Interviewer: The target is a glutaredoxin domain-containing protein from unclassified Chloroflexota.

Target sequence: MARLVVYGRSGYCPDMMRWDRWVREHPLAYVLFDIDVDTDARAFVVRHTGHRSVPTLVIAPDDGFDPIEDPAALIRSARDVDRGSMLTEPSAPTIEAFLHRNGIAFGGAGGDPSIVAPNIERAGRHRAPIGRA

Starting minibinder sequence: MSEEERRRLFELKERIIERLVSEAVEDPELRRKLTPWLKELAGEEYEDMSLEEVEREARKRIAEVLEFVREEAQ

Co-folded model of the target and the binder:
């Protein structure tokens, strides 16, 4: 089983506002890391995208937070690029395609009508398994 | 590049961003919120961007934000 992990931020961020709007329209469950207060989460995002690019969506195993497989290498910007296990600063169509392909259920249009409320677990990455690979 | 030249380049990037926001965004509150976010383009994580690249990226981001705000108002 896989789960959705989202790296976001509490500060003003138009891309996060776009994601928040999508979630209001399509409720779903995910784990949220806030890069404004969690330096390990910020380091993860910078390592994988080159910048503080949020939201960054990650498909992780149920018992972890790291990508279930290595995301595809970037040619240029990570913005709106579906990398298999990772998707950064996405548009709505790309979010939908990414979640469908990875088996992540969501409510609203195009989704599962039985999902009517979001389930967002805020977490701290400082206690996550160290990526000793 | 000297530390003084690097600091001057940083200041030029910030000035470009401030000018672009002033030119494109009429709402003072939106300017206030948007400017710090855009100024991340002048920071260390984008240090390899030229002044031209910063301007191009900032214009693109401003246009996207104005589109989003317009849609939210409908």
């Amino acid at each position: 089983m896989a789960r959705l992990v989202v790296y976001g931020r509490s500060g003003y961020c138009p891309d996060m506002m776009r994601w928040d709007r999508w979630v209001r329209e399509h409720p779903l469950a995910y784990v949220l890391f806030d890069i404004d207060v969690d330096t390990d989460a910020r380091a993860f995002v910078v390592r994988h995208t080159g910048h503080r690019s949020v939201p960054t969506l990650v498909i992780a195993p149920d018992d972890g937070f790291d990508p279930i497989e290595d995301p595809a290498a970037l040619i240029r910007s990570a913005r709106d690029v579906d990398r298999g296990s990772m998707l950064t600063e996405p548009s709505a169509p790309t979010i939908e395609a990414f979640l469908h392909r990875n088996g992540i259920a969501f409510g609203g249009a195009g989704g599962d009508p039985s999902i009517v409320a979001p389930n967002i677990e805020r977490a701290g990455r400082h206690r996550a398994p160290i990526g000793r690979a | 590049m000297s530390e003084e030249e690097r600091r001057r380049l940083f200041e030029l990037k910030e000035r470009i961003i401030e000018r672009l926001v002033s030119e494109a965004v009429e709402d003072p509150e939106l300017r206030r919120k948007l400017t710090p976010w855009l100024k991340e383009l002048a920071g260390e994580e984008y240090e390899d961007m030229s002044l031209e690249e910063v301007e191009r990226e900032a214009r693109k981001r401003i246009a996207e934000v104005l589109e989003f705000v317009r849609e939210e108002a409908q």

Designer: Every structure and binding outcome here is a computer prediction, not a measurement.

Interviewer: Is the binder worse after F68R than it is at the start?

Designer: Yes, it is predicted to bind worse. F68, in the binder's third helix, rests against the target's M17, R18 and R21. With arginine there, the model cannot place the binder reliably. A positive charge probably suits those two target arginines less than an aromatic ring does. The starting design remains the parent sequence.

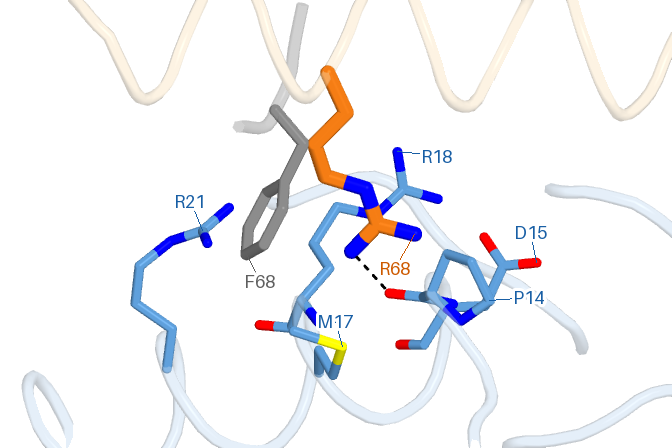
F68R near the target's P14, D15, M17, R18 and R21, with the old side chain gray, the new one orange and target residues blue. These views use one predicted model apiece and draw its polar contacts as dashes; the text goes by what most predictions agree on, which may be fewer bonds.

Interviewer: How does the L51P variant bind compared with the parent sequence?

Designer: Much more tightly, by prediction. Neither residue at this third-helix position keeps contact with the target, but other contacts change. The binder's W37 reaches the target's Y12, and its loop residue E44 takes over from E45 in a salt bridge to the target's R52, also hydrogen bonding to that residue's backbone. The binder's Y46 leaves the target's H51. Proline restricts the backbone, so it may reposition the preceding loop. L51P is carried forward.

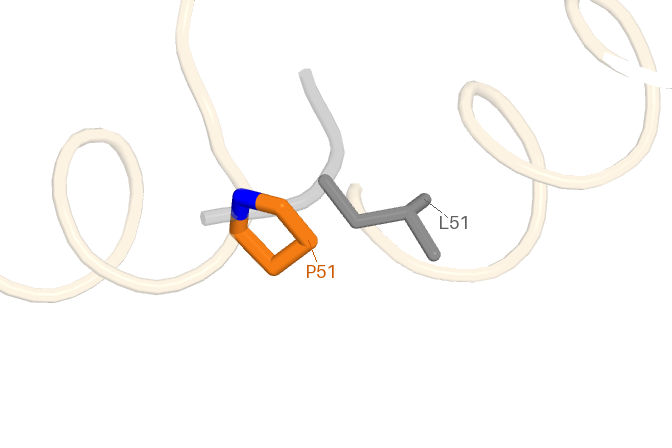
L51P, with no target residue near enough to be drawn.

Interviewer: True or false: V65G would outperform the new parent sequence.

Designer: False, it is predicted to underperform badly. V65, in the third helix, sits against the target's P14, whereas glycine only grazes P14 and Y12. The binder shifts, and its E44 gives R52 back to E45. Glycine removes a nonpolar contact and tends to loosen helices, and either effect could matter.

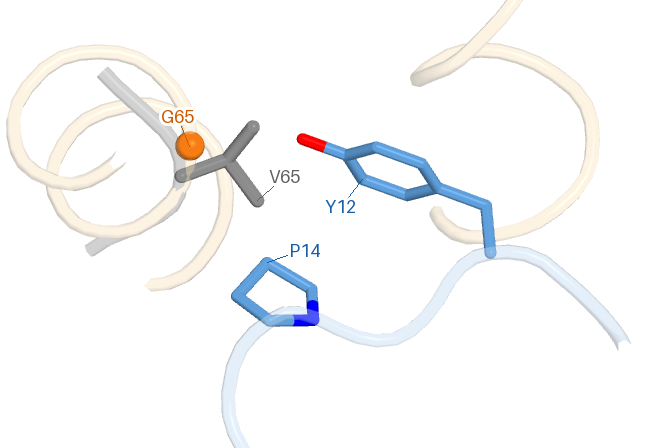
V65G beside the target's Y12 and P14, with the old binder laid onto the new pose.

Interviewer: Does E72D strengthen the binder's hold?

Designer: No, predicted binding gets weaker. Near the end of the third helix, E72 lies against the target's R21 and forms salt bridges with both R21 and R24. Aspartate keeps only the R24 bridge. It has the same charge but is one carbon shorter, so reach seems to matter.

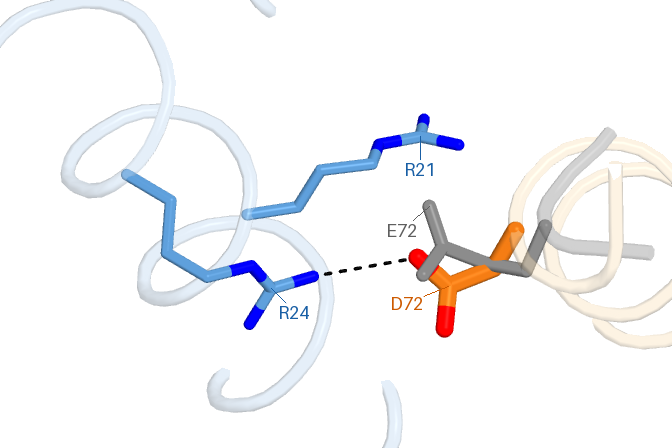
E72D with the target's R21 and R24.

Interviewer: Does combining E44N with E72D leave binding unchanged?

Designer: No, modelled binding drops sharply. The binder's E44 lies against the target's H51 and R52, holding R52 by both side chain and backbone. The shorter, neutral asparagine keeps no lasting contact, although neighboring E45 picks up the salt bridge. D72 now only brushes the target's R21 and R24. Since E72D alone costs less, E44N probably adds to the damage.

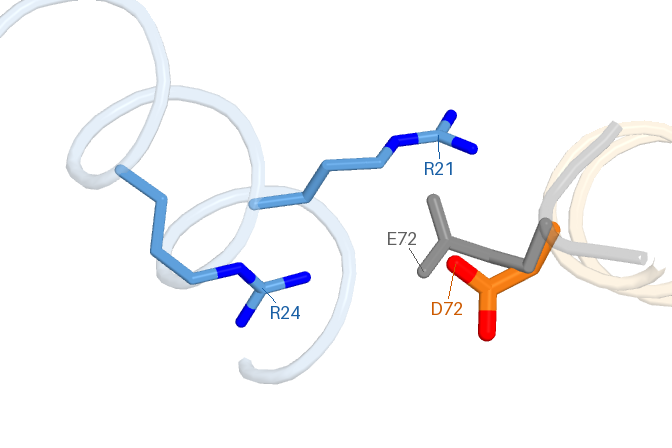
E72D, one of this step's two mutations, with the target's R21 and R24.

Interviewer: What do you predict for K33A together with E44R?

Designer: Probably much weaker engagement. In the second helix, alanine still touches the target's Y12, as K33 does. In the loop, R44 keeps contact with the target's H51 but loses R52 and brings a positive charge close to the target's R9. That charge reversal is the likelier culprit, though neither mutation is tried alone.

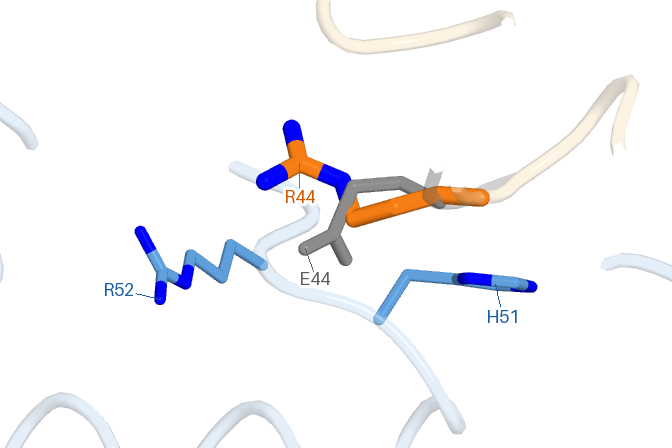
E44R with the target's H51 and R52.

Interviewer: Is the binder worse after E71F?

Designer: Yes, far worse in the prediction. E71, in the third helix, forms a salt bridge with the target's R21. Phenylalanine leans on that arginine but cannot pair with its charge. The binder's loop also loses hydrogen bonds to the target's R52 backbone and S53. A ring seems a poor substitute for the acid here.

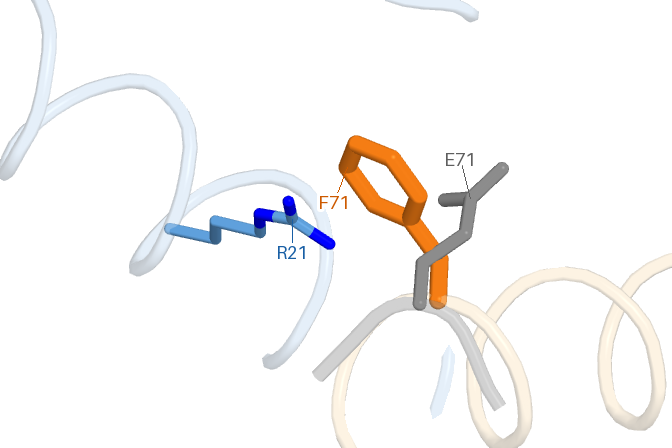
E71F with the target's R21.

Interviewer: How does L41K compare with the parent sequence?

Designer: It is expected to bind more tightly. L41, in the second helix, has no lasting contact with the target, while lysine just reaches the target's E89. A positive charge near that acid may be favorable, though no salt bridge appears. L41K joins L51P in the parent sequence.

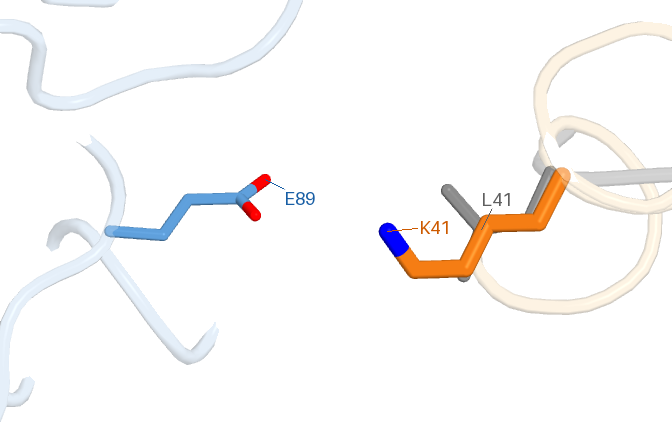
L41K with the target's E89.

Interviewer: True or false: E72Y would outperform that parent sequence.

Designer: False, the prediction puts it far behind. Tyrosine lies against the target's R21 but gives up the glutamate's salt bridges to R21 and R24. Aspartate, which keeps one bridge, costs less, so this position appears to need both negative charge and length.

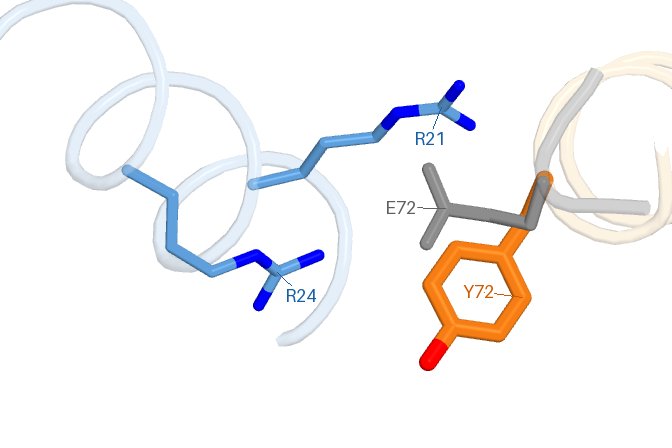
E72Y with the target's R21 and R24.

Interviewer: Do K33L and E45P together strengthen the hold?

Designer: No, computed binding gets weaker. L33 keeps the contact with the target's Y12, and P45 keeps the one with its H51. An acid is removed from beside the target's E89, and the binder's W37 gains contact with the target's C13. These contacts do not explain the loss, and neither mutation can be singled out.

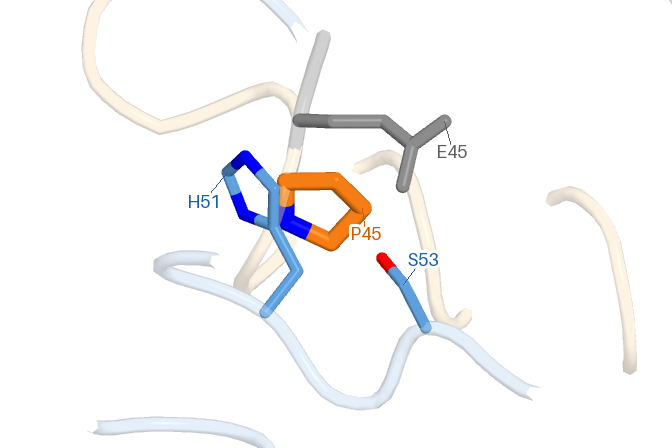
E45P with the target's H51 and S53.

Interviewer: Does E44H with E72Y leave binding unchanged?

Designer: No, predicted binding falls a long way. H44 touches the target's H51 and R52 but lacks the glutamate's salt bridge to R52. Y72 loses both of its position's bridges and only skims the target's R21. E72Y already causes a large loss alone, so the histidine's share is unclear.

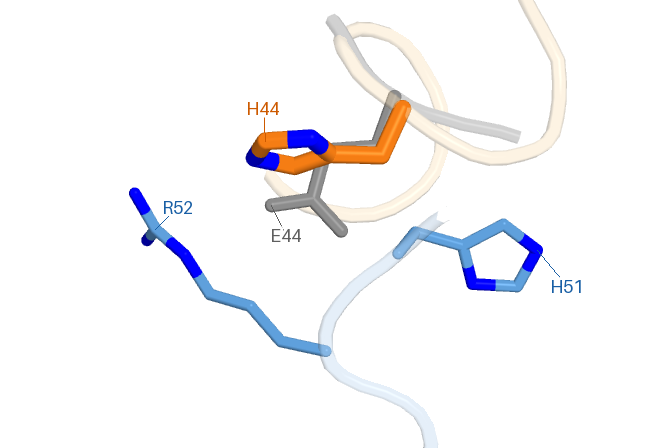
E44H with the target's H51 and R52.

Interviewer: What consequence do you predict for K41E?

Designer: Probably weaker engagement. In place of a lysine just reaching the target's E89, the binder now has an acid near both E89 and D15 of the target. Repulsion is a reasonable inference, and it fits the earlier gain from replacing leucine with lysine.

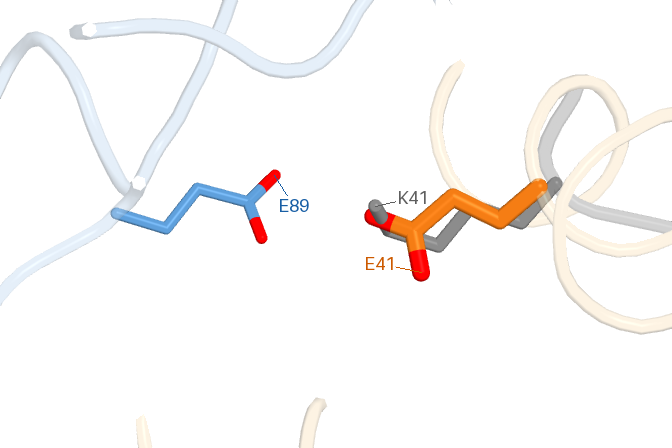
K41E with the target's E89.

Interviewer: Is the binder worse after R61D?

Designer: Yes, it is predicted to bind worse. R61, in the third helix, lies against the target's R79 despite their matching charges. Aspartate might look like a better partner, but it makes no lasting contact. Arginines can stack on one another, and the long side chain's contact may outweigh the repulsion.

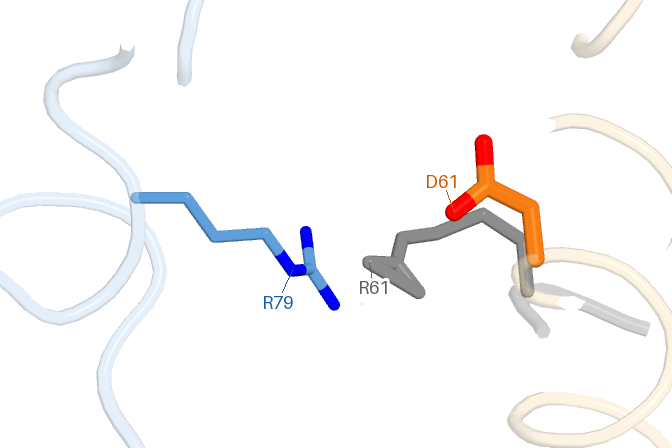
R61D with the target's R79.

Interviewer: How does a variant with K60E and V69N bind?

Designer: More tightly than the parent sequence, according to the model. Both positions are in the third helix, and neither keeps contact with the target before or after. A more negative binder might suit this arginine-rich surface, but the contacts offer no explanation and neither mutation is isolated. Both are carried forward.

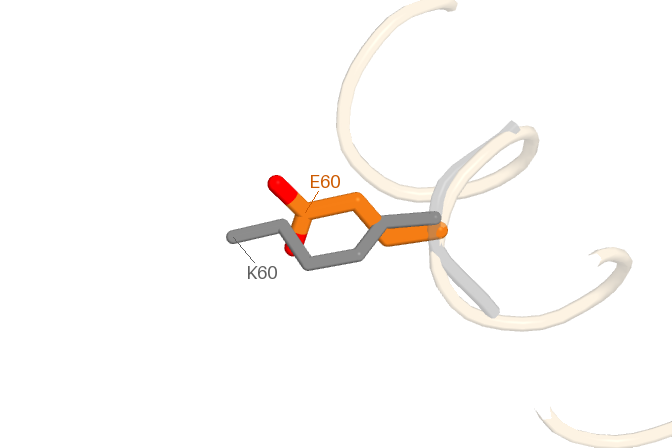
K60E, with no target residue close enough to be shown.

Interviewer: True or false: L34Q with E45N would outperform the updated parent sequence.

Designer: False, it is expected to fall well short. In the second helix, Q34 makes fuller contact with the target's Y12 than leucine does. In the loop, N45 only grazes the target's G50 and H51, whereas E45 rests on H51. The binder shifts, gaining salt bridges from K41 to the target's D15 and from R61 to its E89. It loses E44's hydrogen bond to the target's R52 backbone and E64's bridge to its R79. The new arrangement seems a poor trade, whichever mutation drives it.

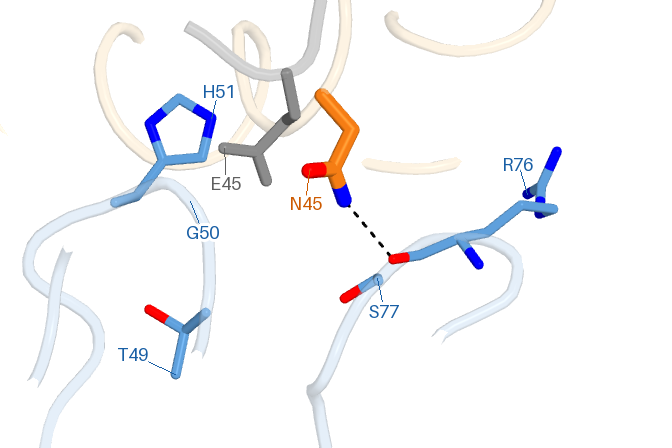
E45N near the target's T49, G50, H51, R76 and S77, with the old binder laid onto the new pose.

Interviewer: Does E40Y strengthen the hold?

Designer: No, predicted binding stays roughly where it is. E40, in the second helix, forms salt bridges with the target's R9 and R52. Tyrosine loses both but still lies against R52. Meanwhile the binder's K41 gains a bridge to the target's D15, and its E44 a backbone hydrogen bond to the target's H51, which may compensate. The parent sequence keeps E40.

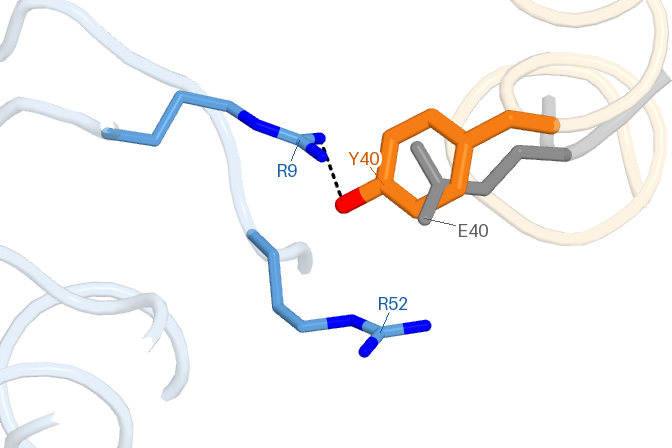
E40Y with the target's R9 and R52.

Interviewer: Does F68Q leave binding unchanged?

Designer: No, modelled binding goes down. Glutamine hydrogen bonds to the target's R18 and the backbone of its P14, but gives up the ring's broad contact with M17, R18 and R21. With arginine also losing here, this patch seems to prefer a large nonpolar face to a polar side chain.

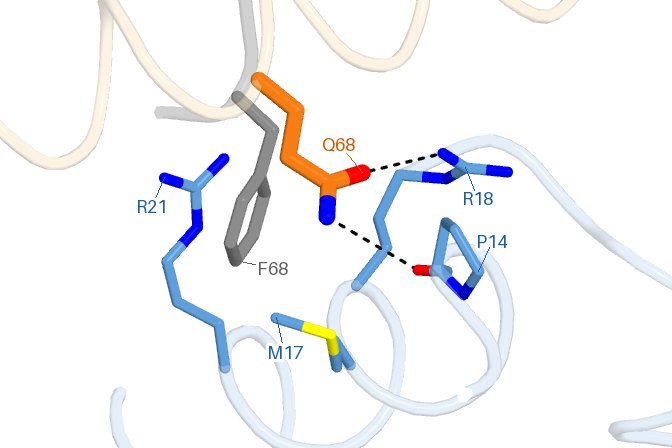
F68Q with the target's P14, M17, R18 and R21.

Interviewer: What do you predict for R61N?

Designer: Probably much weaker engagement. Asparagine hardly reaches the target's R79, which the binder's arginine lies against. Both short replacements lose, suggesting that reach matters. Aspartate may lose less because its charge still attracts R79 from a distance, though no contact confirms that.

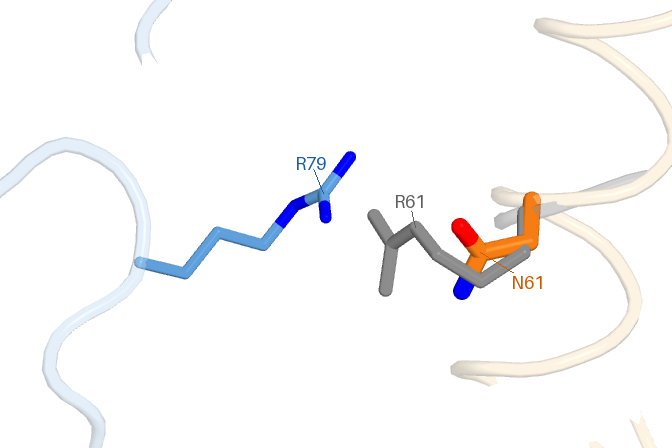
R61N with the target's R79.

Interviewer: Which design comes out best overall?

Designer: The one carrying L41K, L51P, K60E and V69N. It is predicted to bind far better than the start, with a confidently modelled interface, although none of those positions makes a firm contact with the target.

Final sequence: MSEEERRRLFELKERIIERLVSEAVEDPELRRKLTPWLKEKAGEEYEDMSPEEVEREARERIAEVLEFNREEAQ

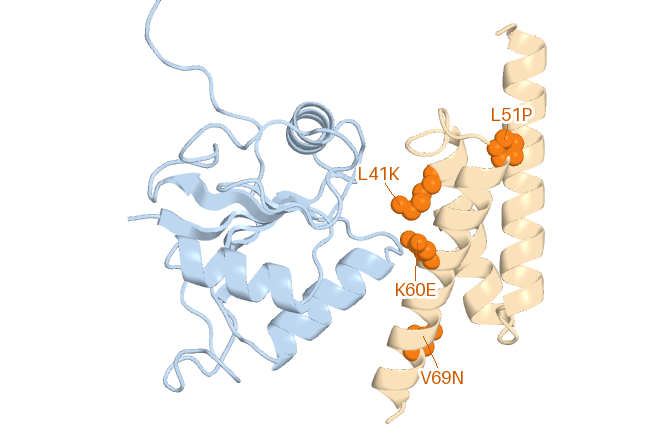
The final complex, with the target pale blue, the binder pale orange and side chains that differ from the start as orange spheres.

Interviewer: What does this target want from a binder?

Designer: The predictions favor long acidic side chains facing its arginines: the binder's E71 and E72 for R21 and R24, and probably E44 for R52. The binder's E64 also bridges to the target's R18 and R79, though it is never varied. Nonpolar contacts complement these, with the binder's V65 on the target's P14 and F68 across M17, R18 and R21. The binder's K33 and W37 cover the target's Y12, and its E45 rests on H51.

They also favor arginine at binder position 61, lysine at 41 and proline at 51, which seems to act indirectly. Position 40 tolerates tyrosine. They argue against shortening 61 or 72, putting aromatic rings at 71 or 72, glycine at 65, polar residues at 68, or an acid at 41 near the target's D15 and E89.